The target is the DUF2513 domain-containing protein from Staphylococcus xylosus.

Target sequence: MCKGVFYLKLNQDCLRDLMLELEDKLFINTHIYTDEFRTLEIFNKYSDEDVYYSLKQLIKMGLIDGATKNQAATVQPYYIDVYDIEPKGHEFLNNVRDENVWKETKKRISKFASVSIPVLQQVSKAVIQKMAGLS

Starting minibinder sequence: DDFEELELIIPVGKSGEKVIVIRGPNALIVKVPQEDGTLKITIYVRKEKAEEIIENVINKIEEWLDKLEEEEEEEEEEQ

Predicted complex (target, then binder):
């Protein structure tokens, strides 16, 4: 039963919460490696699939610096190294950290089952501009 | 390079659609039905156009979904 790992959907709340926890836990010149990553509080709230998919998307899209390595067709990486948040990642957090901005962002995309990080970035930016009266 | 990849997953339950590729002047749109009955829409757009295009794309998809909901309501009433 080799199903559909490549059909994972981004959980928007998980993505935001993971970025917030990484911001809280990362320091200059520190790395979060495999064993430490697995102790993150994010795992108390979201499934392994949501957390690891969010992690991989954050790395792929350049919001954080890191790497993962998986055996084929597995969700859980056997190797993780996360060590920085990129400027693009900080910009995303600055936009979505505010609960009202995040609520309105989710409302804007509520008819979609999921959207990618670039879509979230553009939608959250538009929400902020609207709230500031710059629409 | 100069392109942004935008991905949106739509909870449309009607299956049987094939992969559809639509090429426009500013974007390439690929629609891929998923095993779980959703539709994955990937849009490759020039980075300088992404901000401009994303609201229009979301609006058009919402309009399409609203029309699908209207069609399903009419079919249920007729049956």
């Amino acid at each position: 039963m080799c199903k559909g790992v490549f059909y994972l959907k981004l959980n928007q709340d998980c993505l935001r919460d993971l970025m917030l926890e990484l911001e809280d836990k990362l320091f200059i010149n520190t790395h979060i490696y495999t064993d430490e990553f697995r102790t993150l509080e994010i795992f108390n709230k979201y499934s392994d699939e949501d957390v690891y998919y969010s992690l991989k998307q954050l790395i792929k899209m350049g919001l954080i610096d890191g790497a993962t390595k998986n055996q084929a067709a597995t969700v859980q990486p056997y190797y993780i190294d996360v060590y920085d948040i990129e400027p693009k990642g900080h910009e995303f957090l600055n936009n979505v950290r505010d609960e009202n901005v995040w609520k309105e962002t989710k409302k804007r995309i509520s008819k979609f089952a999921s959207v990618s990080i670039p879509v979230l970035q553009q939608v959250s930016k538009a929400v902020i501009q609207k709230m500031a009266g710059l629409s | 390079d100069d392109f942004e990849e935008l991905e949106l997953i739509i909870p449309v339950g009607k299956s049987g659609e094939k992969v559809i590729v639509i090429r426009g002047p500013n974007a390439l749109i690929v629609k891929v039905p998923q095993e779980d009955g959703t539709l994955k829409i990937t849009i490759y757009v020039r980075k300088e156009k992404a901000e401009e295009i994303i609201e229009n794309v979301i609006n058009k998809i919402e309009e399409w979904l609203d029309k699908l909901e209207e069609e399903e309501e009419e079919e249920e009433e007729e049956q």

All structures and binding outcomes here are computed predictions, and none comes from an experiment.

## Candidate 1

I10L+I58L leaves computed binding essentially unchanged, so the starting design remains the reference. Binder position 10, on the first strand, still packs against target F112, and position 58, on the helix, still meets target R108 and F112. Either isomer apparently supplies enough nonpolar surface.

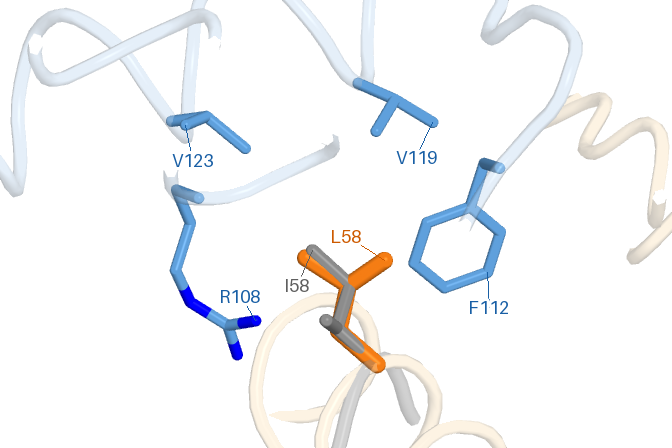
I58L beside target R108, F112, V119 and V123, with the old side chain gray, the new one orange and the target blue. In every panel, a dashed line is a polar contact in that particular model; only those that persist from model to model count as bonds in the text.

## Candidate 2

With K40R+E55M, predicted affinity rises, and this becomes the reference. On the fourth strand, K40 has no lasting target contact, whereas R40 hydrogen-bonds to the backbone of target Y7 and L8. On the helix, M55 trades a salt bridge with target R108 for packing against R108, V123 and A126. A flexible, nonpolar side chain plausibly suits that valine and alanine, though either substitution could account for the gain.

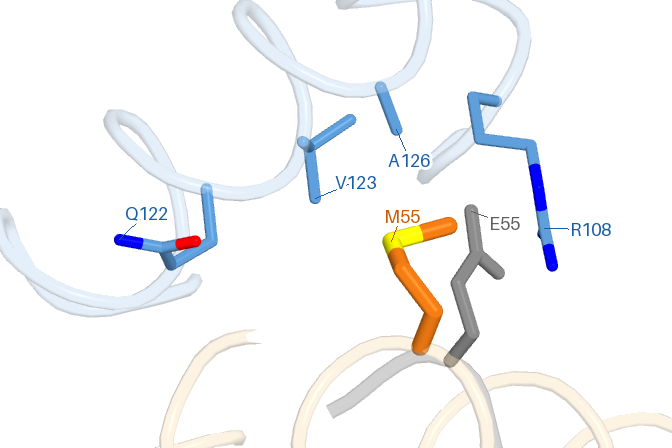
E55M with target R108, Q122, V123 and A126.

## Candidate 3

E4K+M55H ranks far lower and is dropped. On the first strand, K4 loses the contact E4 makes with target P118. H55 only grazes target Q122 and A126, and binder E51 loses its salt bridge to target K125. A rigid, polar ring probably covers the V123 patch poorly, although K4 may share the blame.

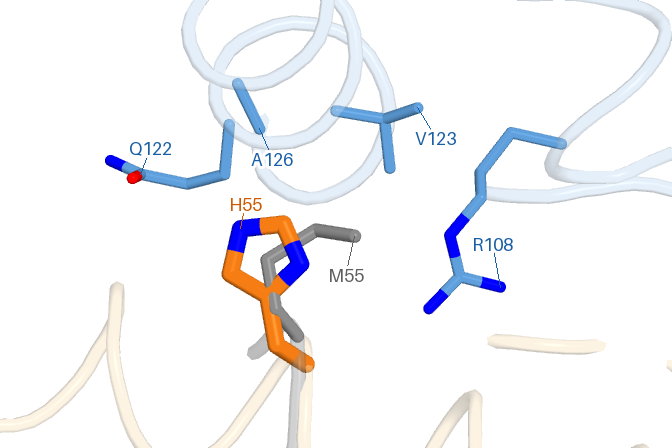
M55H with target R108, Q122, V123 and A126.

## Candidate 4

E35L+E51N is predicted to be tolerated, and the reference stands. Loop residue 35 loses its hydrogen bond and packing with target Y7. On the helix, N51 replaces the salt bridge to target K125 with hydrogen bonds to target Q122. Either the lost contacts matter little or the new ones compensate.

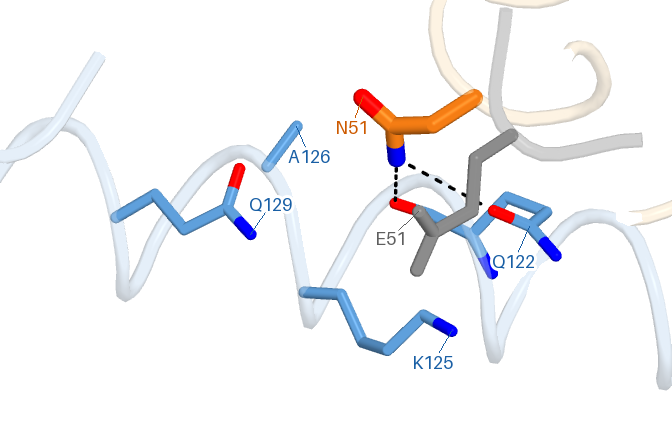
E51N with target Q122, K125, A126 and Q129.

## Candidate 5

Computed binding goes down sharply with E51Y+I54H, which is discarded. No reliable bound arrangement emerges, so the new contacts are unknown. In the reference, helix residue I54 packs against target V119 and Q122. Histidine there may spoil a nonpolar fit, or tyrosine at 51 may crowd the target helix.

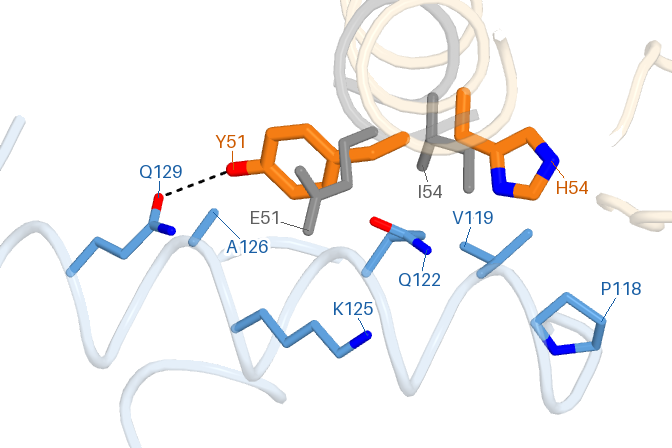
I54H and E51Y near target P118, V119, Q122, K125, A126 and Q129.

## Candidate 6

L6F+L8M outperforms the reference in silico and replaces it. Both positions lie on the first strand. F6 keeps leucine's contacts with target P118 and V119 and also reaches Q122, while M8 keeps target F112 but gives up V115 and V119. The broader aromatic surface is a plausible source of the gain, but it is not tested alone.

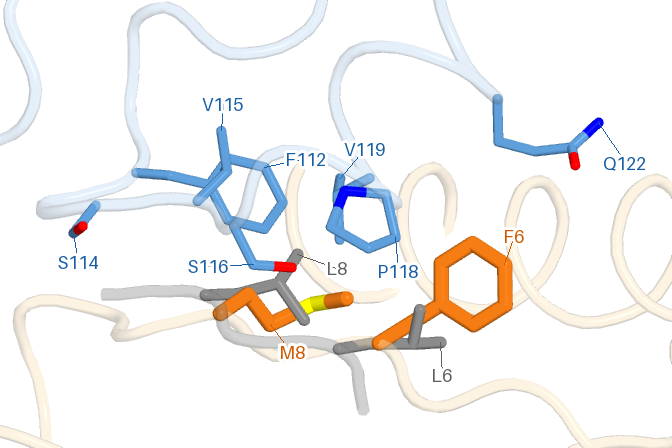
L6F and L8M with target F112, V115, P118, V119 and Q122.

## Candidate 7

Predicted affinity holds level with I9L+I61L, which is not adopted. L9 preserves the first strand's backbone hydrogen bonds to target A113 and S114, while its packing shifts from target Y7 and A113 toward K9. On the helix, L61 meets target F112 as isoleucine does. Backbone pairing may matter more at position 9 than exact side-chain shape.

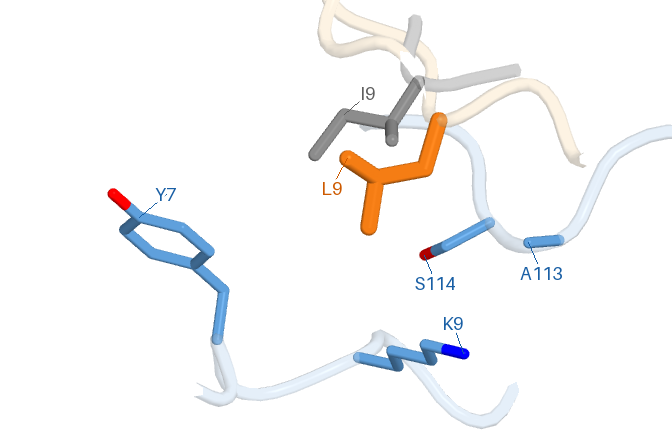
I9L with target Y7, K9, A113 and S114.

## Candidate 8

I10Y+E69D ranks alongside the reference, which is kept. Y10 still packs against target F112, so an aromatic ring fits here. On the helix, the shorter D69 loses the salt bridge to target K111. Binder N59 and E62 also lose their polar links to target R108, while D36 gains a salt bridge to target K9, suggesting that these polar contacts can be traded.

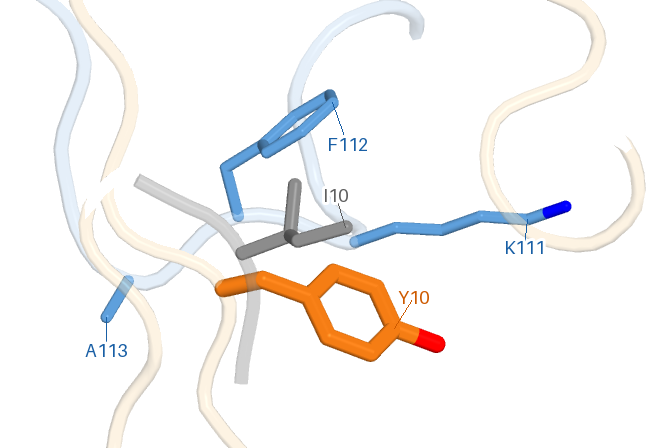
I10Y with target K111, F112 and A113.

## Candidate 9

E7K+P11L is predicted to be severely damaging and is set aside. The complex cannot be modelled with confidence. In the reference, E7 pairs through its backbone with target S116, and loop residue P11 brushes target K111 and A113. Lysine could be unwelcome near this lysine-rich target surface, or leucine could disturb the loop, but no contacts are available to settle it.

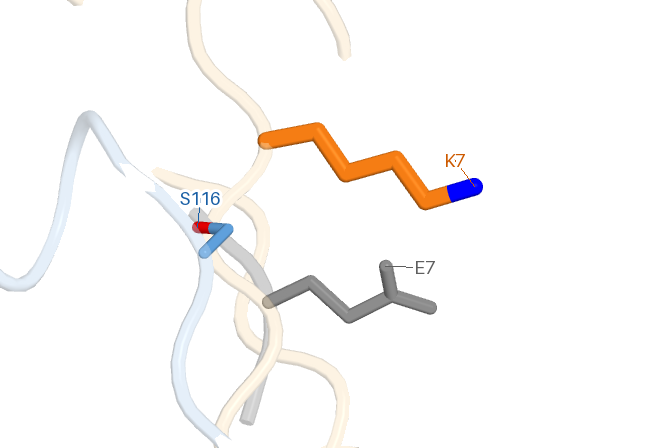
E7K overlaid on the reference pose beside target S116.

## Candidate 10

With M8R+I61A, predicted affinity falls steeply, and the reference stays. No dependable pose is found. Strand residue M8 and helix residue I61 both pack against target F112 in the reference. Putting a charge at one and shrinking the other probably disrupts the nonpolar surroundings of that ring.

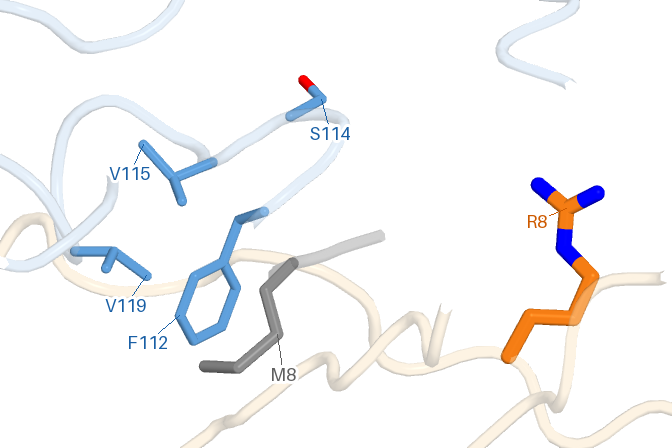
M8R overlaid on the reference pose near target F112, S114, V115 and V119.

## Candidate 11

E5Q+E51L makes no real difference to computed binding and is not kept. Strand position 5 only skims target P118 with either residue. E51 in the current reference merely brushes target Q122, K125 and Q129, whereas L51 packs against Q122 and A126 and hydrogen-bonds to Q122 through its backbone. The added contact brings no evident benefit.

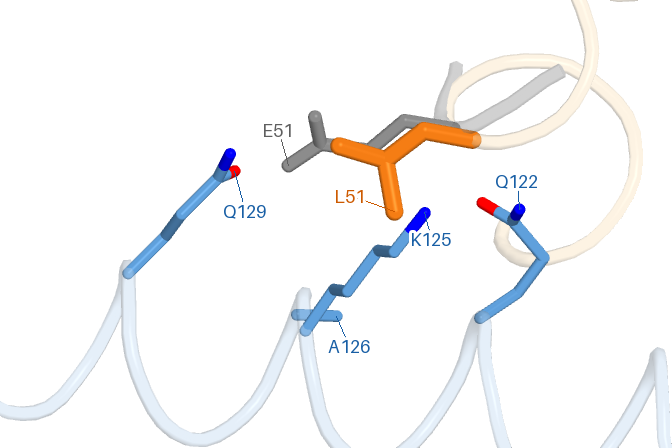
E51L with target Q122, K125, A126 and Q129.

## Candidate 12

E51K+E62D is predicted to be neutral, leaving the reference in place. K51 packs against target Q122 and hydrogen-bonds to Q129. Farther along the helix, D62 forms its salt bridge with target K111 instead of R108. Position 51 thus accepts a charge reversal, and the acid at 62 seems able to use either basic partner.

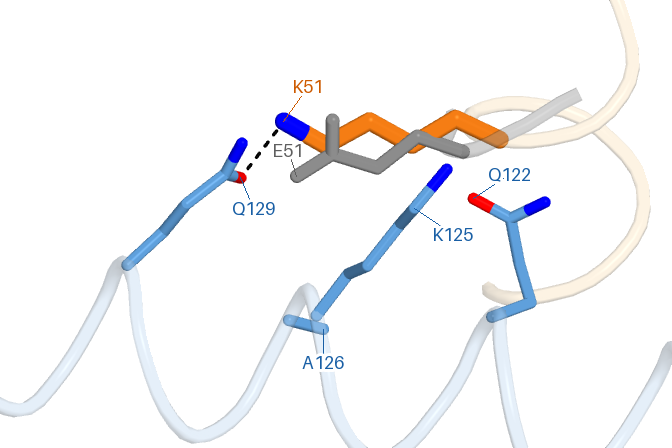
E51K with target Q122, K125, A126 and Q129.

## Candidate 13

A50L+N59S, both on the helix, underperforms badly in silico and is dropped. Position 50 scarcely reaches target Q122 before or after, and S59 retains the hydrogen bond to target R108. Binder I9 loses contact with target Y7, while M55 regains R108. These small shifts do not explain so large a fall.

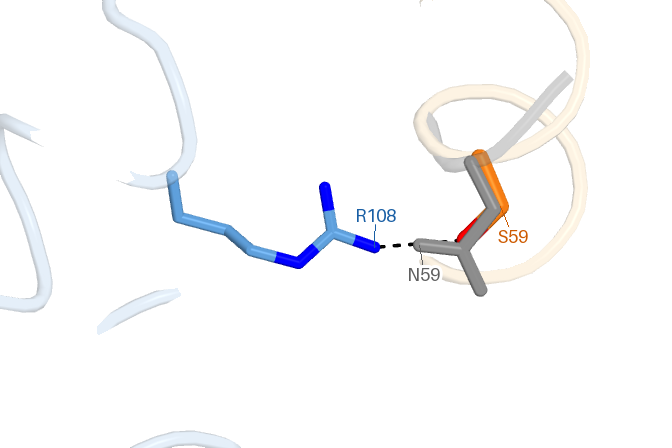
N59S beside target R108.

## Candidate 14

F6M+M8A ranks much lower, so the reference is retained. M6 holds target P118 and V119 but loses Q122. A8 still touches target F112, though with only a methyl group. The strand probably needs more bulk at one or both positions, even where a contact nominally survives.

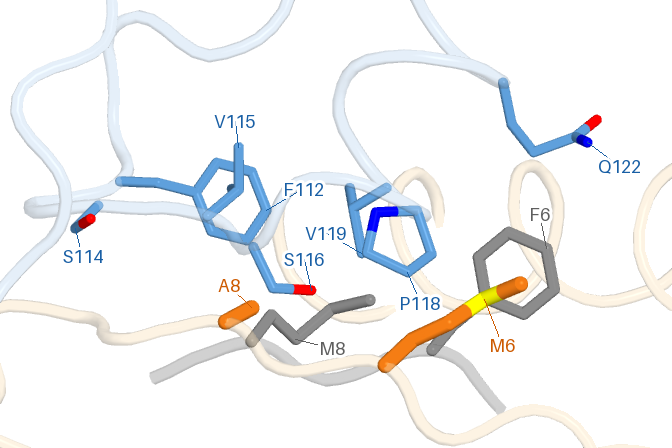
F6M and M8A with target F112, V115, P118, V119 and Q122.

## Candidate 15

Computed binding goes down substantially with F6T+E62Q, which is not carried forward. T6 reaches only target P118, giving up V119 and Q122. Q62 packs against target K111 in place of a salt bridge to R108, and binder N59 loses its hydrogen bond to R108. Threonine is likely too small and polar for its site, though the lost charge may contribute.

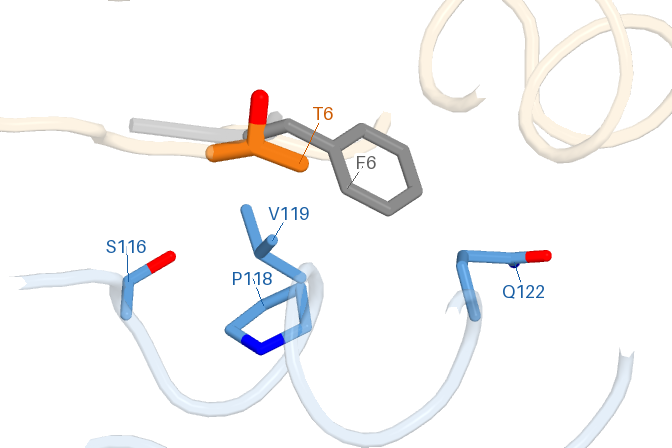
F6T with target S116, P118, V119 and Q122.

## Candidate 16

P11E+E51Q is predicted to be tolerated but does not displace the reference. Like proline, E11 makes only glancing contact with target A113. Q51 hydrogen-bonds to target Q129 and, through its backbone, to Q122. Proline appears dispensable in this loop, and new hydrogen bonds at 51 again bring no net gain.

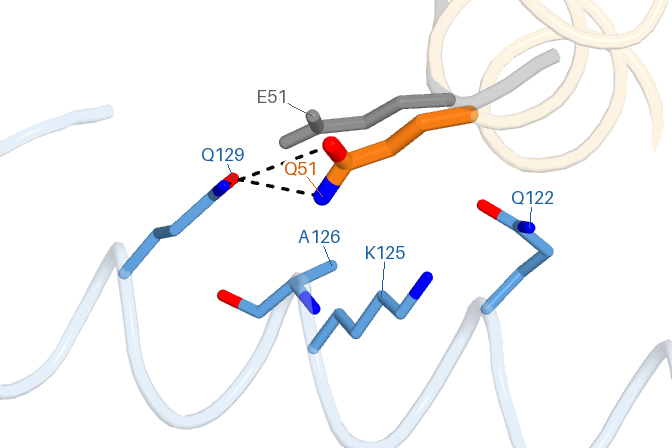
E51Q with target Q122, K125, A126 and Q129.

## Candidate 17

E51M+N59D is predicted to be advantageous and becomes the reference. M51 lies against target Q122, K125 and A126, where glutamate makes only light contact. D59 turns a hydrogen bond with target R108 into a salt bridge. Both suit the local chemistry, but since extra packing from L51 brings no gain, methionine cannot be assumed to be the cause.

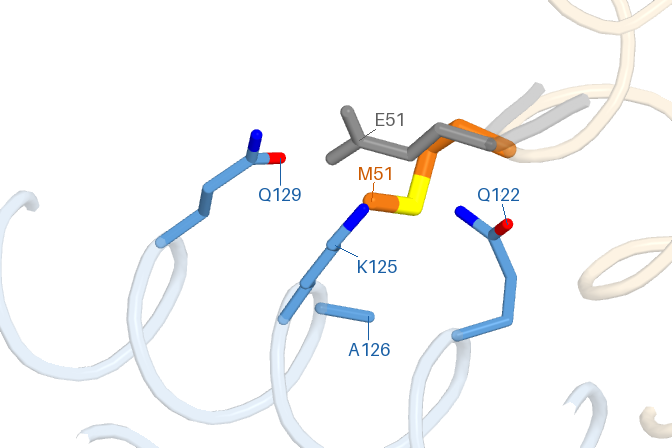
E51M with target Q122, K125, A126 and Q129.

## Candidate 18

With I9V+S15E, predicted affinity stays about the same, and so does the choice of reference. V9 keeps both backbone pairing and packing with target A113 and S114, so the smaller branched side chain seems sufficient. Loop position 15 has no persistent target contact in either form.

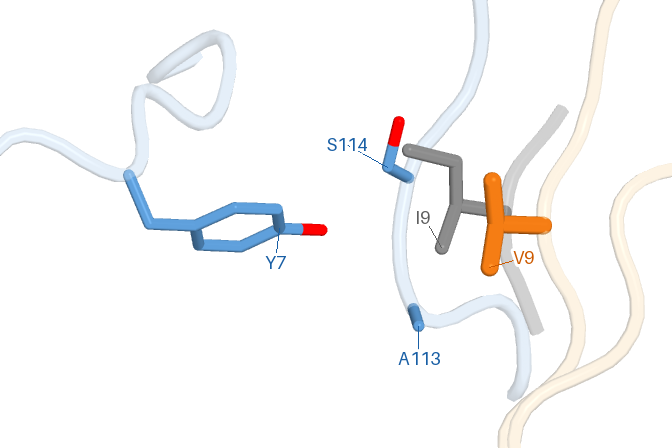
I9V with target Y7, A113 and S114.

## Candidate 19

P11A+M55V ranks far lower and is discarded. A11 loses proline's packing against target F112. V55 no longer packs against target V123 and A126, only grazing R108, Q122 and A126, and binder E62 loses its salt bridge to R108. Because glutamate is tolerated at 11 in candidate 16, valine's short reach is the likelier cause.

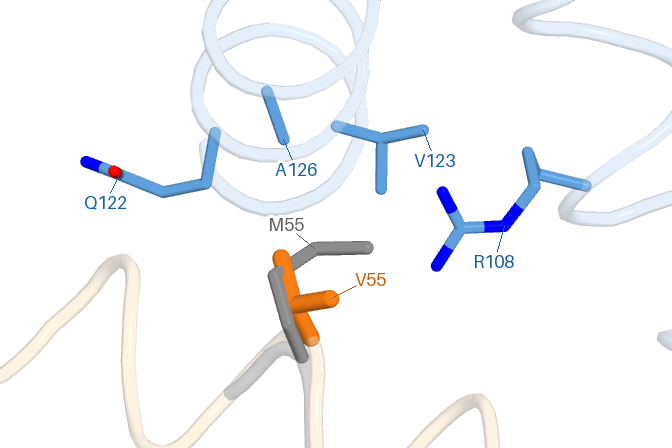
M55V with target R108, Q122, V123 and A126.

## Final design

Candidate 17 is the best overall. It carries L6F+L8M+K40R+E51M+E55M+N59D, ranks far higher than the start in silico, and has a confidently modelled interface.

Final sequence: DDFEEFEMIIPVGKSGEKVIVIRGPNALIVKVPQEDGTLRITIYVRKEKAMEIIMNVIDKIEEWLDKLEEEEEEEEEEQ

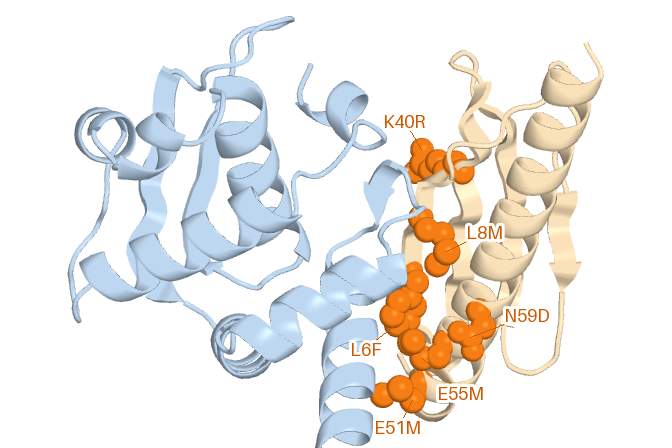
The final complex, with the target pale blue, the binder pale orange and the substituted side chains as orange spheres.

## What the target wants

The predictions favor a binder strand whose backbone at positions 7 and 9 pairs with target A113, S114 and S116, with isoleucine, leucine or valine at 9. They favor substantial hydrophobic side chains at binder 8, 10, 58 and 61 around target F112, phenylalanine at 6 over target P118, V119 and Q122, and methionine at 55 reaching target V123 and A126. The best design also has I54 against target Q122, R40 against target Y7, and methionine at the fairly permissive position 51.

Acidic residues at binder 59, 62, 66 and 69 complement target R108 and K111, although some of these salt bridges appear expendable.

The predictions argue against smaller side chains at 6 and 55, histidine at 54 or 55, charge at 8, and alanine at 8 or 61. E4K, E7K, P11L, P11A, A50L, E51Y, N59S and E62Q also appear only in much lower-ranking candidates. Every substitution is tested with a partner, so each individual preference remains an inference.